Antibody Fv variants against an MmcQ-like protein

A glutamate set directly after two lysines, on a helical stretch rich in charged residues, distinguished the site on the target, an MmcQ-like protein from Bacteroidota. All structures and binding effects described here were predicted, and none was measured.

Target sequence: MNIETFRGFCLTLPHTTEDMPFGEDFLVFRIANRIFALINLNRVPMSVSLKCEPERAIELREQYPDKIVAGYHLNKKHWNTVFLESLPEALIKEMVQHSYEQVLAKVPKKEREALGV

Starting antibody Fv: VH: QVQLVESGGGVVRPGRSLRLSCAASGFTFSDYKMNWVRQAPGKGLEWVAYINPDSRLIYYRDSVKGRFTISRDDSKNTLYLQMNSLRTEDTAVYYCAREEEFDVNGKADYTRIDVWGLGTTVTVSS VL: DIVMTQSPLSLSVTPGEPASISCRSSQSLLDSEGYSSLDWYLQKPGHSPQLLIYLASRRYSGVPDRFSGSGSGTEYTLKISRVEAEDVGVYYCMQRDYFPLTFGQGTKLEIK

This is the structural model for those sequences.
Amino acid sequence: MNIETFRGFCLTLPHTTEDMPFGEDFLVFRIANRIFALINLNRVPMSVSLKCEPERAIELREQYPDKIVAGYHLNKKHWNTVFLESLPEALIKEMVQHSYEQVLAKVPKKEREALGV
Amino acid sequence: QVQLVESGGGVVRPGRSLRLSCAASGFTFSDYKMNWVRQAPGKGLEWVAYINPDSRLIYYRDSVKGRFTISRDDSKNTLYLQMNSLRTEDTAVYYCAREEEFDVNGKADYTRIDVWGLGTTVTVSS
Amino acid sequence: DIVMTQSPLSLSVTPGEPASISCRSSQSLLDSEGYSSLDWYLQKPGHSPQLLIYLASRRYSGVPDRFSGSGSGTEYTLKISRVEAEDVGVYYCMQRDYFPLTFGQGTKLEIK
């Protein structure tokens, strides 16, 4: 999966926004002002950070060593770094959807209700 | 010291416009959800509008929708309420209020409206 | 819109005596984690509102322990174990589960 396909899929998720809060180095995708996906634009090979339930995150790292690793992000327990060009597109889409759902579950009720999600 | 100070109130005739400002200090304004709440003379509290930190989630009470616009300028630590087509029933003290997000159990985040400004008075009279 | 109904609307209390204020919501404010997004505010004469209780039962920082909140679902209560002169003002409940955010009508507390 290339960066344009990844970006396009993230933007299909309801109420998703994108911005570059760290200058030109990272593109982030948000739901209700919370990051659920982050692309490192300066890394070769291209990688993304995605949030994951901790037990599933460990299972994914064990199943795909060198392709799914502990995130460089604030909480390695909840975040994976994923190398896009090395994994099936269907798996990457599933991981993005999971990240979106994990982040959305933290959003206060009035905001989830107002968004219809 | 966390502080919110409203300004821009006044006396105007129906159909006119006013812009309220709320100057924030003592906290990282760009991280907070913000609200306007009003209180008509001798009446209770009435929520008016909400804006989230990225300004992409904005909600209004029905009676002001299409007439009022909430906005924020994070570089100036300032919340705004543009009030167009003012009516006599808009007469009130207007408070800005900070909404703090916090975690209780690690699963869902909750909020509380914890800091209120001093208020600014808007009078719409013929 | 969620309607918040307070009772009584006015309360006159002898100093040192307890006071109780009820708030009913038109639908449940209880979430799947067991919390209710119901807050209590005090507006003292000439002042802006101040937060007393959040999540139905949690005292905000600096609020005396004579204030307590309880309730779940659609029924909520604010209690003052011993009313003091500084407790005079109007008490409001508010729900935060749905836009528009809505307040009760207020309960005016006075000293006899």
């Amino acid at each position: 999966m290339n960066i344009e396909t990844f970006r396009g899929f993230c933007l299909t998720l309801p109420h998703t926004t994108e911005d570059m809060p760290f200058g030109e180095d990272f593109l982030v995708f948000r739901i209700a002002n919370r990051i659920f996906a982050l692309i490192n634009l300066n890394r070769v090979p291209m990688s993304v950070s995605l949030k994951c339930e901790p037990e599933r995150a460990i299972e994914l790292r064990e199943q795909y060593p060198d392709k799914i690793v502990a995130g460089y992000h604030l909480n390695k327990k909840h975040w994976n770094t994923v190398f896009l060009e090395s994994l099936p597109e269907a798996l990457i889409k599933e991981m993005v959807q999971h990240s979106y759902e994990q982040v959305l579950a933290k959003v206060p009720k009035k905001e989830r209700e107002a968004l219809g999600v | 010291q966390v502080q919110l100070v409203e300004s821009g109130g006044g006396v105007v005739r129906p159909g006119r416009s006013l812009r309220l400002s709320c100057a924030a200090s003592g906290f990282t304004f760009s991280d907070y959800k913000m609200n306007w709440v009003r209180q008509a003379p001798g009446k209770g509290l009435e929520w008016v509008a909400y804006i989230n930190p990225d300004s992409r989630l904005i909600y209004y009470r029905d009676s002001v929708k299409g007439r009022f616009t909430i906005s924020r300028d994070d570089s100036k630590n300032t919340l705004y309420l543009q009030m167009n087509s003012l009516r006599t029933e808009d007469t009130a003290v207007y408070y800005c209020a900070r909404e703090e997000e916090f975690d209780v159990n690690g699963k869902a985040d909750y909020t509380r409206i914890d800091v209120w400004g001093l208020g600014t008075t808007v009078t719409v009279s013929s | 819109d969620i309607v918040m109904t307070q009772s009584p609307l006015s309360l006159s209390v002898t100093p040192g005596e307890p006071a109780s204020i009820s708030c009913r919501s038109s639908q449940s404010l209880l979430d799947s984690e067991g919390y209710s997004s119901l807050d209590w505010y005090l507006q003292k004469p000439g002042h802006s509102p101040q937060l007393l209780i959040y999540l139905a039962s949690r005292r905000y920082s600096g609020v005396p322990d004579r204030f307590s909140g309880s309730g779940s679902g659609t029924e909520y209560t604010l209690k003052i174990s011993r009313v003091e002169a500084e407790d005079v003002g109007v008490y409001y409940c508010m729900q935060r589960d749905y836009f528009p955010l809505t307040f009760g009508q207020g309960t005016k507390l006075e000293i006899k």

Residues were numbered sequentially along each chain. In the starting model, that glutamate, target Glu111, formed a salt bridge with heavy-chain Lys33 and a hydrogen bond with heavy-chain Tyr50. Acidic residues in CDR-H3 paired with target Arg34, Lys106 and Lys110, while CDR-L3 lay along target Lys109, Lys110, Glu113 and Ala114. CDR-H2 reached from target Thr17, Ala32 and Asn33 to Ala114 and Leu115. Each candidate carried one substitution and was compared with the incumbent, the best design up to that point.

Heavy-chain Gly106His, in CDR-H3, left the ranking essentially unchanged. The glycine had only grazed target Lys106, and the histidine variant could not be placed reliably, so its contacts offered no explanation. The starting design remained the incumbent.

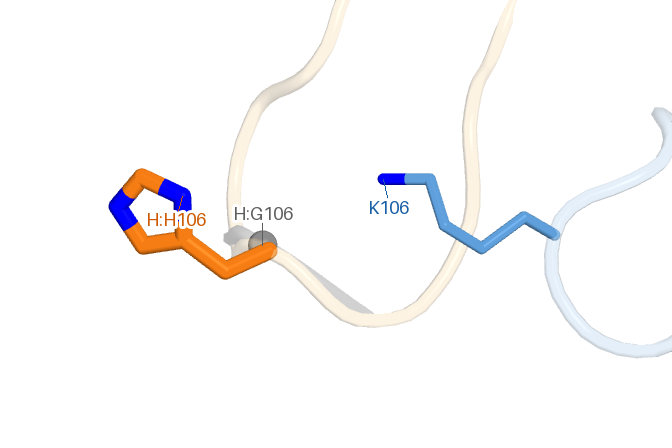
Heavy-chain Gly106His near target Lys106, with the old residue in gray, the new side chain in orange and the target in blue. Each close-up shows one of several predicted models, with close polar atoms joined by dashes; the text counts only contacts that most of the models share.

Heavy-chain Tyr59Met, in CDR-H2, increased predicted affinity and was carried forward. Both side chains rested against target Ala114. Nearby, heavy-chain Leu57 exchanged its contact with target Ala32 for one with Ala114, while light-chain Asp97 lost its salt bridge to target Lys109. A flexible, nonpolar methionine may have fitted this small hydrophobic patch better than a rigid aromatic ring.

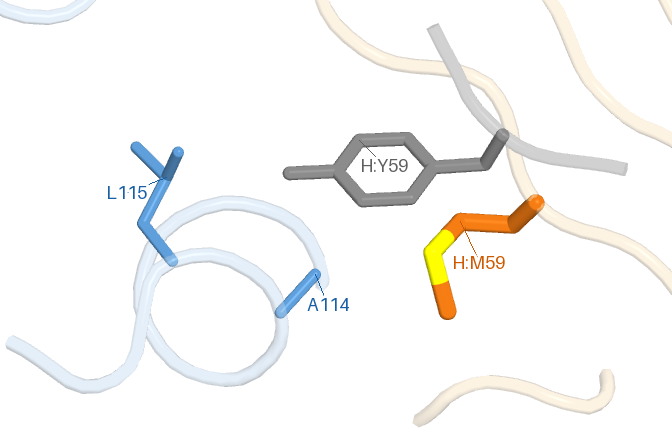
Heavy-chain Tyr59Met with target Ala114 and Leu115.

With heavy-chain Lys33Glu, in CDR-H1, the modelled interaction became much weaker. The lysine had lain against target Glu111 and formed a salt bridge with it. No dependable structure emerged for the candidate, but reversing the charge presumably replaced that attraction with repulsion.

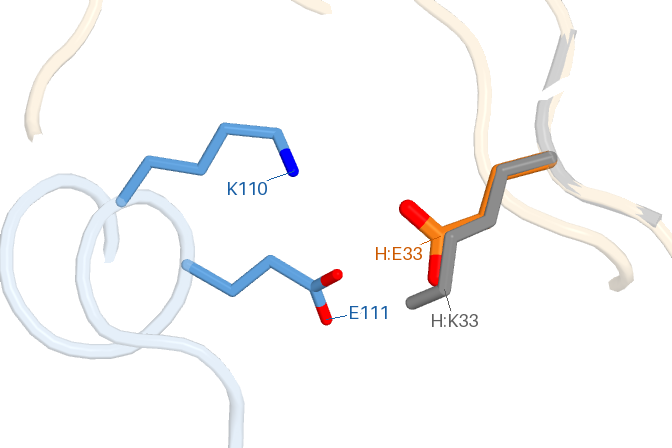
Heavy-chain Lys33Glu, laid onto the incumbent's pose, with target Lys110 and Glu111.

The heavy-chain Gly106Phe candidate ranked worse. In the incumbent, this CDR-H3 glycine made a backbone hydrogen bond to target Lys106, and phenylalanine kept it, so the contacts did not explain the decline. Since histidine had been neutral in the starting design, a strict need for glycine could not be inferred.

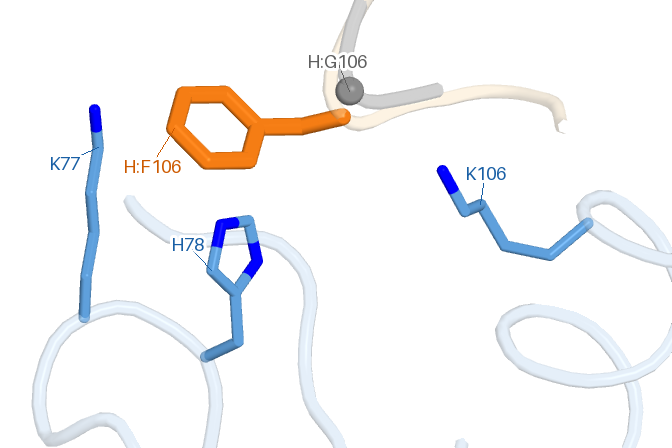
Heavy-chain Gly106Phe with target Lys77, His78 and Lys106.

Heavy-chain Asp54His, in CDR-H2, decreased predicted affinity. The aspartate had made only marginal contact with Asn33 in a target loop. The candidate's binding geometry was uncertain, which left the cause unresolved.

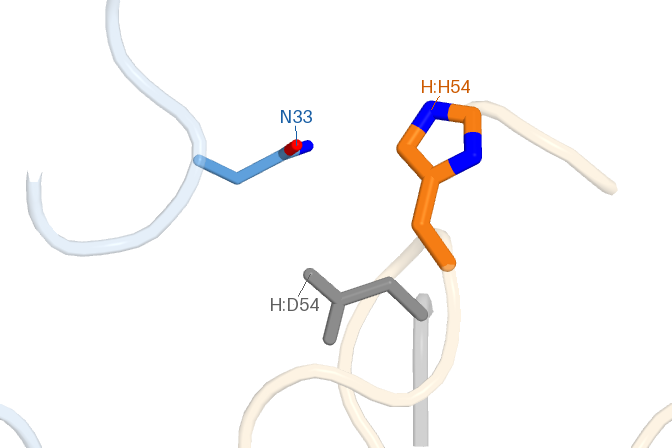
Heavy-chain Asp54His beside target Asn33.

Heavy-chain Tyr50Glu, also in CDR-H2, ranked far below the incumbent. The substitution removed the tyrosine that had hydrogen-bonded to target Glu111. Although the new complex could not be modelled with confidence, a likely reason was that a hydrogen-bond donor had given way to a negative charge facing another carboxylate.

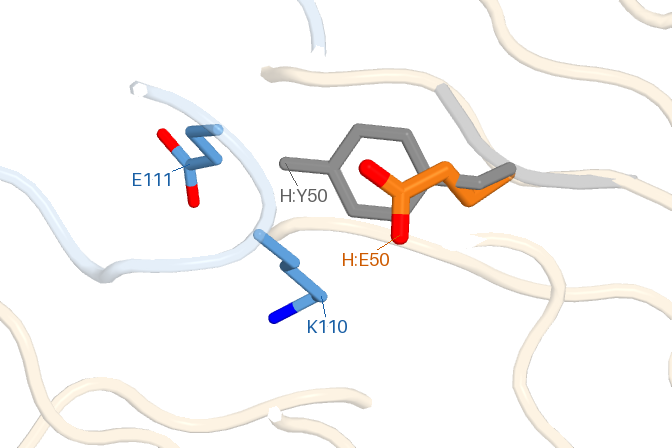
Heavy-chain Tyr50Glu, superimposed on the incumbent's pose, with target Lys110 and Glu111.

Heavy-chain Arg56Ser, in CDR-H2, made the modelled interaction much stronger, and this candidate became the incumbent. Arginine had leaned on target Thr17, whereas serine only brushed Thr17, Ala32 and Asn33. Elsewhere, heavy-chain Lys107 gained a backbone hydrogen bond to target Lys106, and light-chain Asp97 recovered its salt bridge to target Lys109, although heavy-chain Leu57 and Asp109 lost some packing. Removing a bulky cation may have let the antibody settle more comfortably on a largely basic surface.

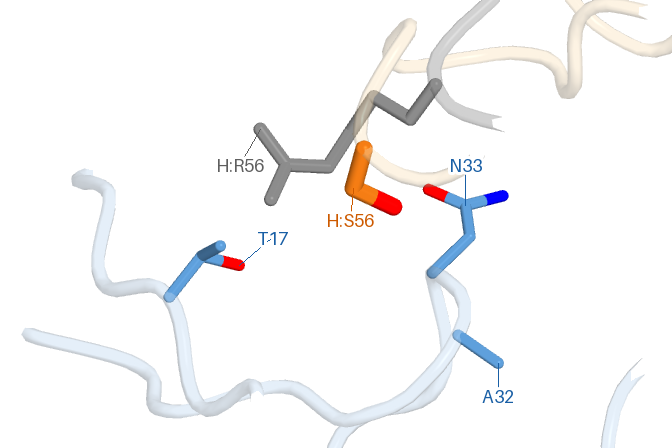
Heavy-chain Arg56Ser with target Thr17, Ala32 and Asn33.

After heavy-chain Glu101Tyr, in CDR-H3, predicted affinity fell sharply. The glutamate had formed a salt bridge with Arg34 on a target strand. The candidate yielded no trustworthy pose, but a neutral tyrosine could not supply that charge pairing, which probably contributed to the loss.

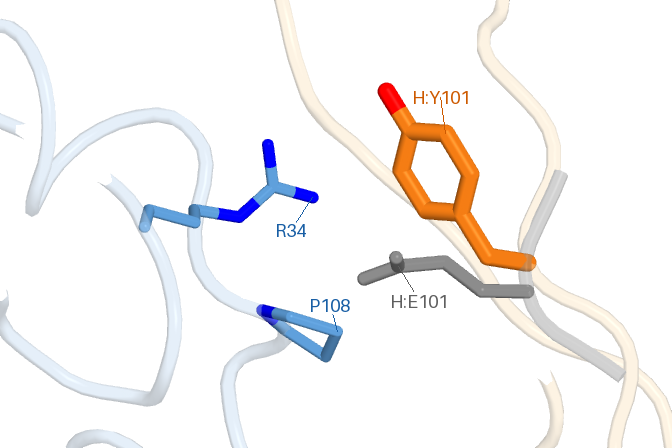
Heavy-chain Glu101Tyr with target Arg34 and Pro108.

Light-chain Arg96Asn, in CDR-L3, ranked better and was retained. The arginine had held a positive charge close to target Lys110, and asparagine formed a hydrogen bond with that lysine instead. Light-chain Phe99 also gained contact with target Glu111. Turning repulsion into a polar contact plausibly outweighed the accompanying costs: light-chain Asp97 lost its backbone hydrogen bond to target Lys110, and heavy-chain Glu101 came near the similarly charged target Glu111.

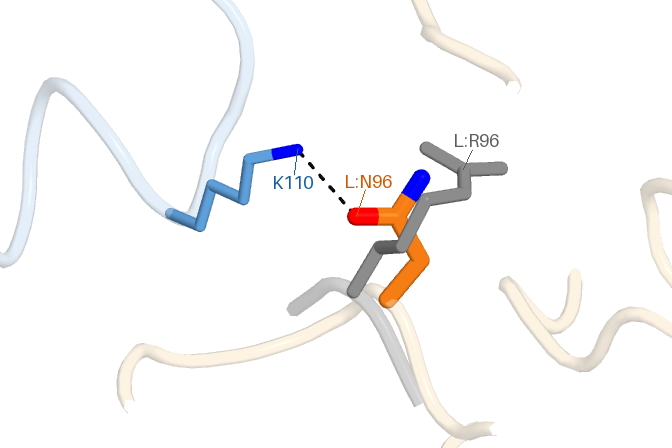
Light-chain Arg96Asn beside target Lys110.

Heavy-chain Asp54His, applied this time to the updated incumbent, ranked far worse. Aspartate and histidine both packed against target Asn33, but neighboring heavy-chain Pro53 lost its contact with that residue, while heavy-chain Leu57 gained one with target Ala114. The ring may have shifted CDR-H2, or the lost negative charge may have mattered. Either reading would fit the decline seen in both backgrounds.

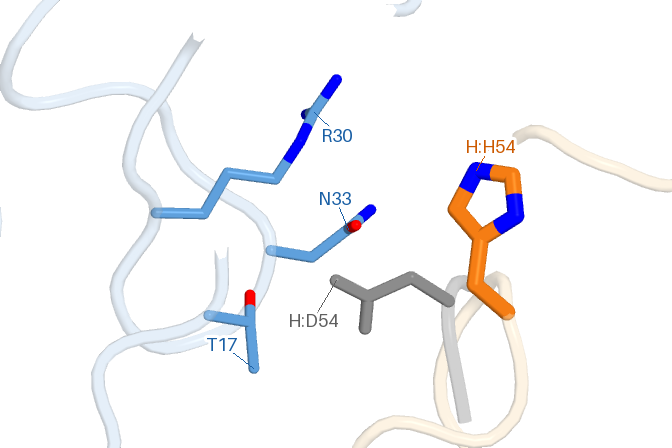
Heavy-chain Asp54His with target Thr17, Arg30 and Asn33.

Heavy-chain Asn52Val, in CDR-H2, greatly weakened the modelled interaction. Asparagine had lightly touched target Ala32 and Asn33, while valine just reached target Glu111. Despite some new packing on target Lys106 and Lys110, heavy-chain Pro53 lost contact with target Asn33, as did heavy-chain Leu57 with target Leu115. This suggested that the asparagine helped position its neighbors in a way that a branched, nonpolar residue could not.

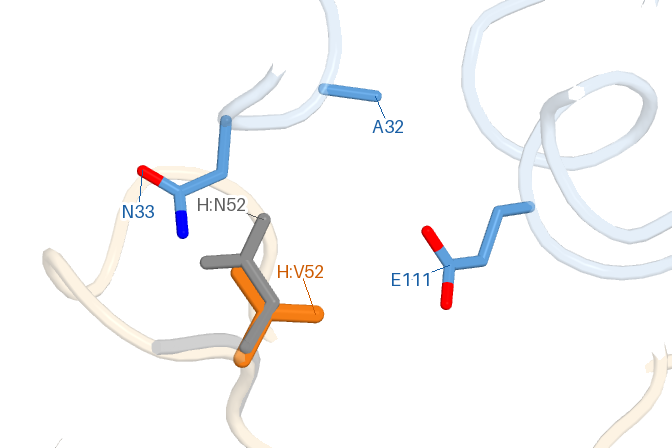
Heavy-chain Asn52Val with target Ala32, Asn33 and Glu111.

Heavy-chain Leu57His, in the same loop, brought a large decrease in predicted affinity. Both residues sat against target Glu111 and Leu115, so a change of partners did not account for it, although heavy-chain Pro53 again lost its contact with target Asn33. A polar, flat imidazole was probably a poorer match for the target leucine than an aliphatic side chain.

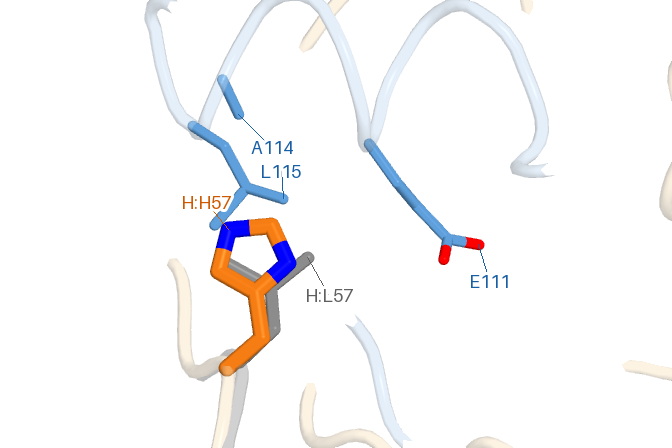
Heavy-chain Leu57His with target Glu111, Ala114 and Leu115.

Light-chain Asp97Gln, in CDR-L3, ranked about level with the incumbent and was not adopted. Glutamine kept the packing against target Lys109 and lost the salt bridge, while its backbone gained a hydrogen bond to that of target Lys110. These changes may have offset each other, or the salt bridge may have contributed little.

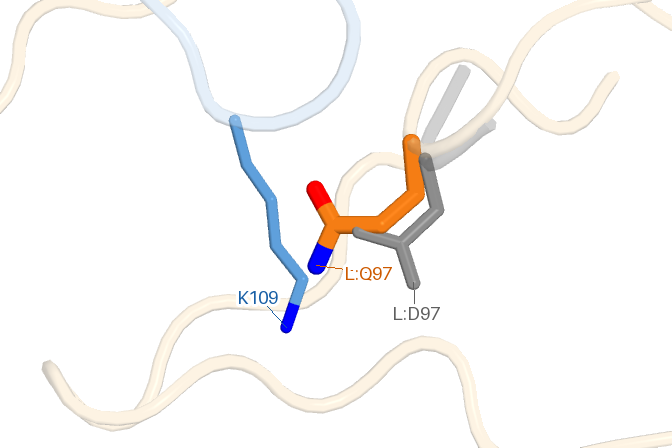
Light-chain Asp97Gln beside target Lys109.

With light-chain Phe99Tyr, also in CDR-L3, predicted affinity held roughly steady, and the incumbent stayed. Phenylalanine had contacted target Lys110, Glu111 and Ala114, whereas tyrosine kept only Lys110. Gains elsewhere, including a backbone hydrogen bond between heavy-chain Ala108 and target Ala105, may have compensated for the reduced light-chain packing.

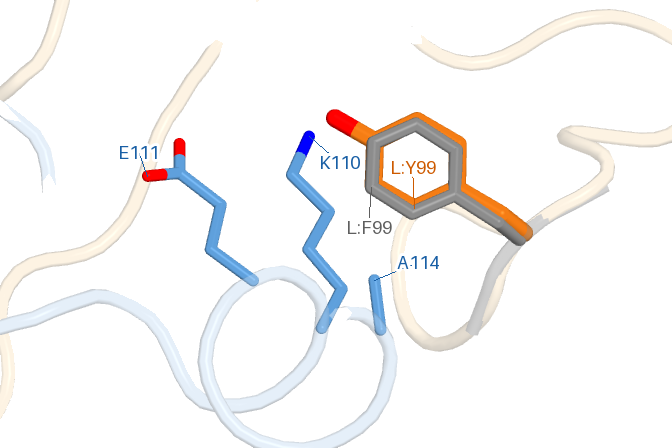
Light-chain Phe99Tyr with target Lys110, Glu111 and Ala114.

Heavy-chain Thr111Gln, in CDR-H3, gave a weaker modelled interaction. Threonine had rested on target Pro108 and hydrogen-bonded to target Lys110. Glutamine touched both but lacked the hydrogen bond, and light-chain Asp97 traded its salt bridge to target Lys109 for a backbone bond to Lys110. The short hydroxyl side chain appeared better placed to engage Lys110 than the longer amide.

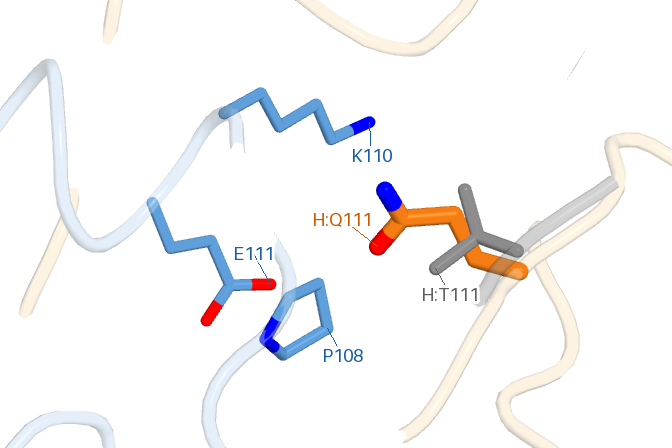
Heavy-chain Thr111Gln with target Pro108, Lys110 and Glu111.

The best design overall combined heavy-chain Tyr59Met and Arg56Ser with light-chain Arg96Asn. It ranked far better than the start, and its interface was predicted with confidence.

Final antibody Fv: VH: QVQLVESGGGVVRPGRSLRLSCAASGFTFSDYKMNWVRQAPGKGLEWVAYINPDSSLIMYRDSVKGRFTISRDDSKNTLYLQMNSLRTEDTAVYYCAREEEFDVNGKADYTRIDVWGLGTTVTVSS VL: DIVMTQSPLSLSVTPGEPASISCRSSQSLLDSEGYSSLDWYLQKPGHSPQLLIYLASRRYSGVPDRFSGSGSGTEYTLKISRVEAEDVGVYYCMQNDYFPLTFGQGTKLEIK

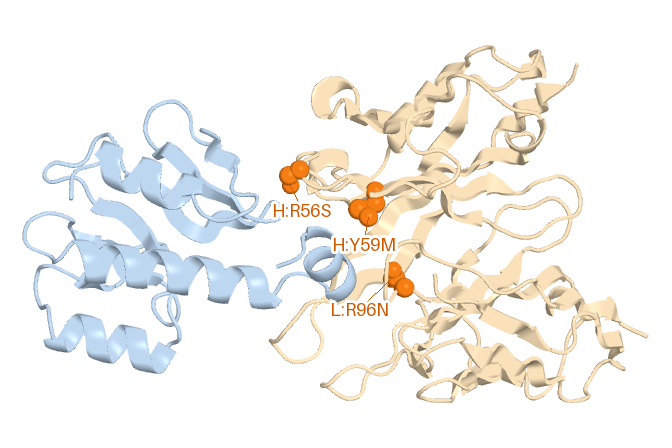
The whole final complex, with the target in pale blue, the antibody in pale orange and the side chains that differ from the start as orange spheres.

Taken together, the predictions favored a binder that matched this site's charges locally. Target Glu111 was best served by a cation at heavy-chain position 33 and a hydrogen-bond donor at position 50, and target Arg34 by a carboxylate at heavy-chain position 101. Heavy-chain Glu99, Asp103 and Asp109 supplied further salt bridges, though they were never varied. Around target Lys110, the models preferred the compact, neutral polar side chains of light-chain Asn96 and heavy-chain Thr111. In CDR-H2 they favored nonpolar Leu57 and Met59 against target Leu115 and Ala114, with small polar Asn52, Asp54 and Ser56 by the target's Ala32–Asn33 loop.

Light-chain positions 97 and 99 tolerated glutamine and tyrosine, respectively. The predictions argued against arginine at heavy-chain position 56 or light-chain position 96, acidic replacements for the partners of target Glu111, and loss of the heavy-chain glutamate facing target Arg34. On the heavy chain they also disfavored valine at 52, histidine at 54 or 57, phenylalanine at 106 and glutamine at 111, even where the new residue still reached the target.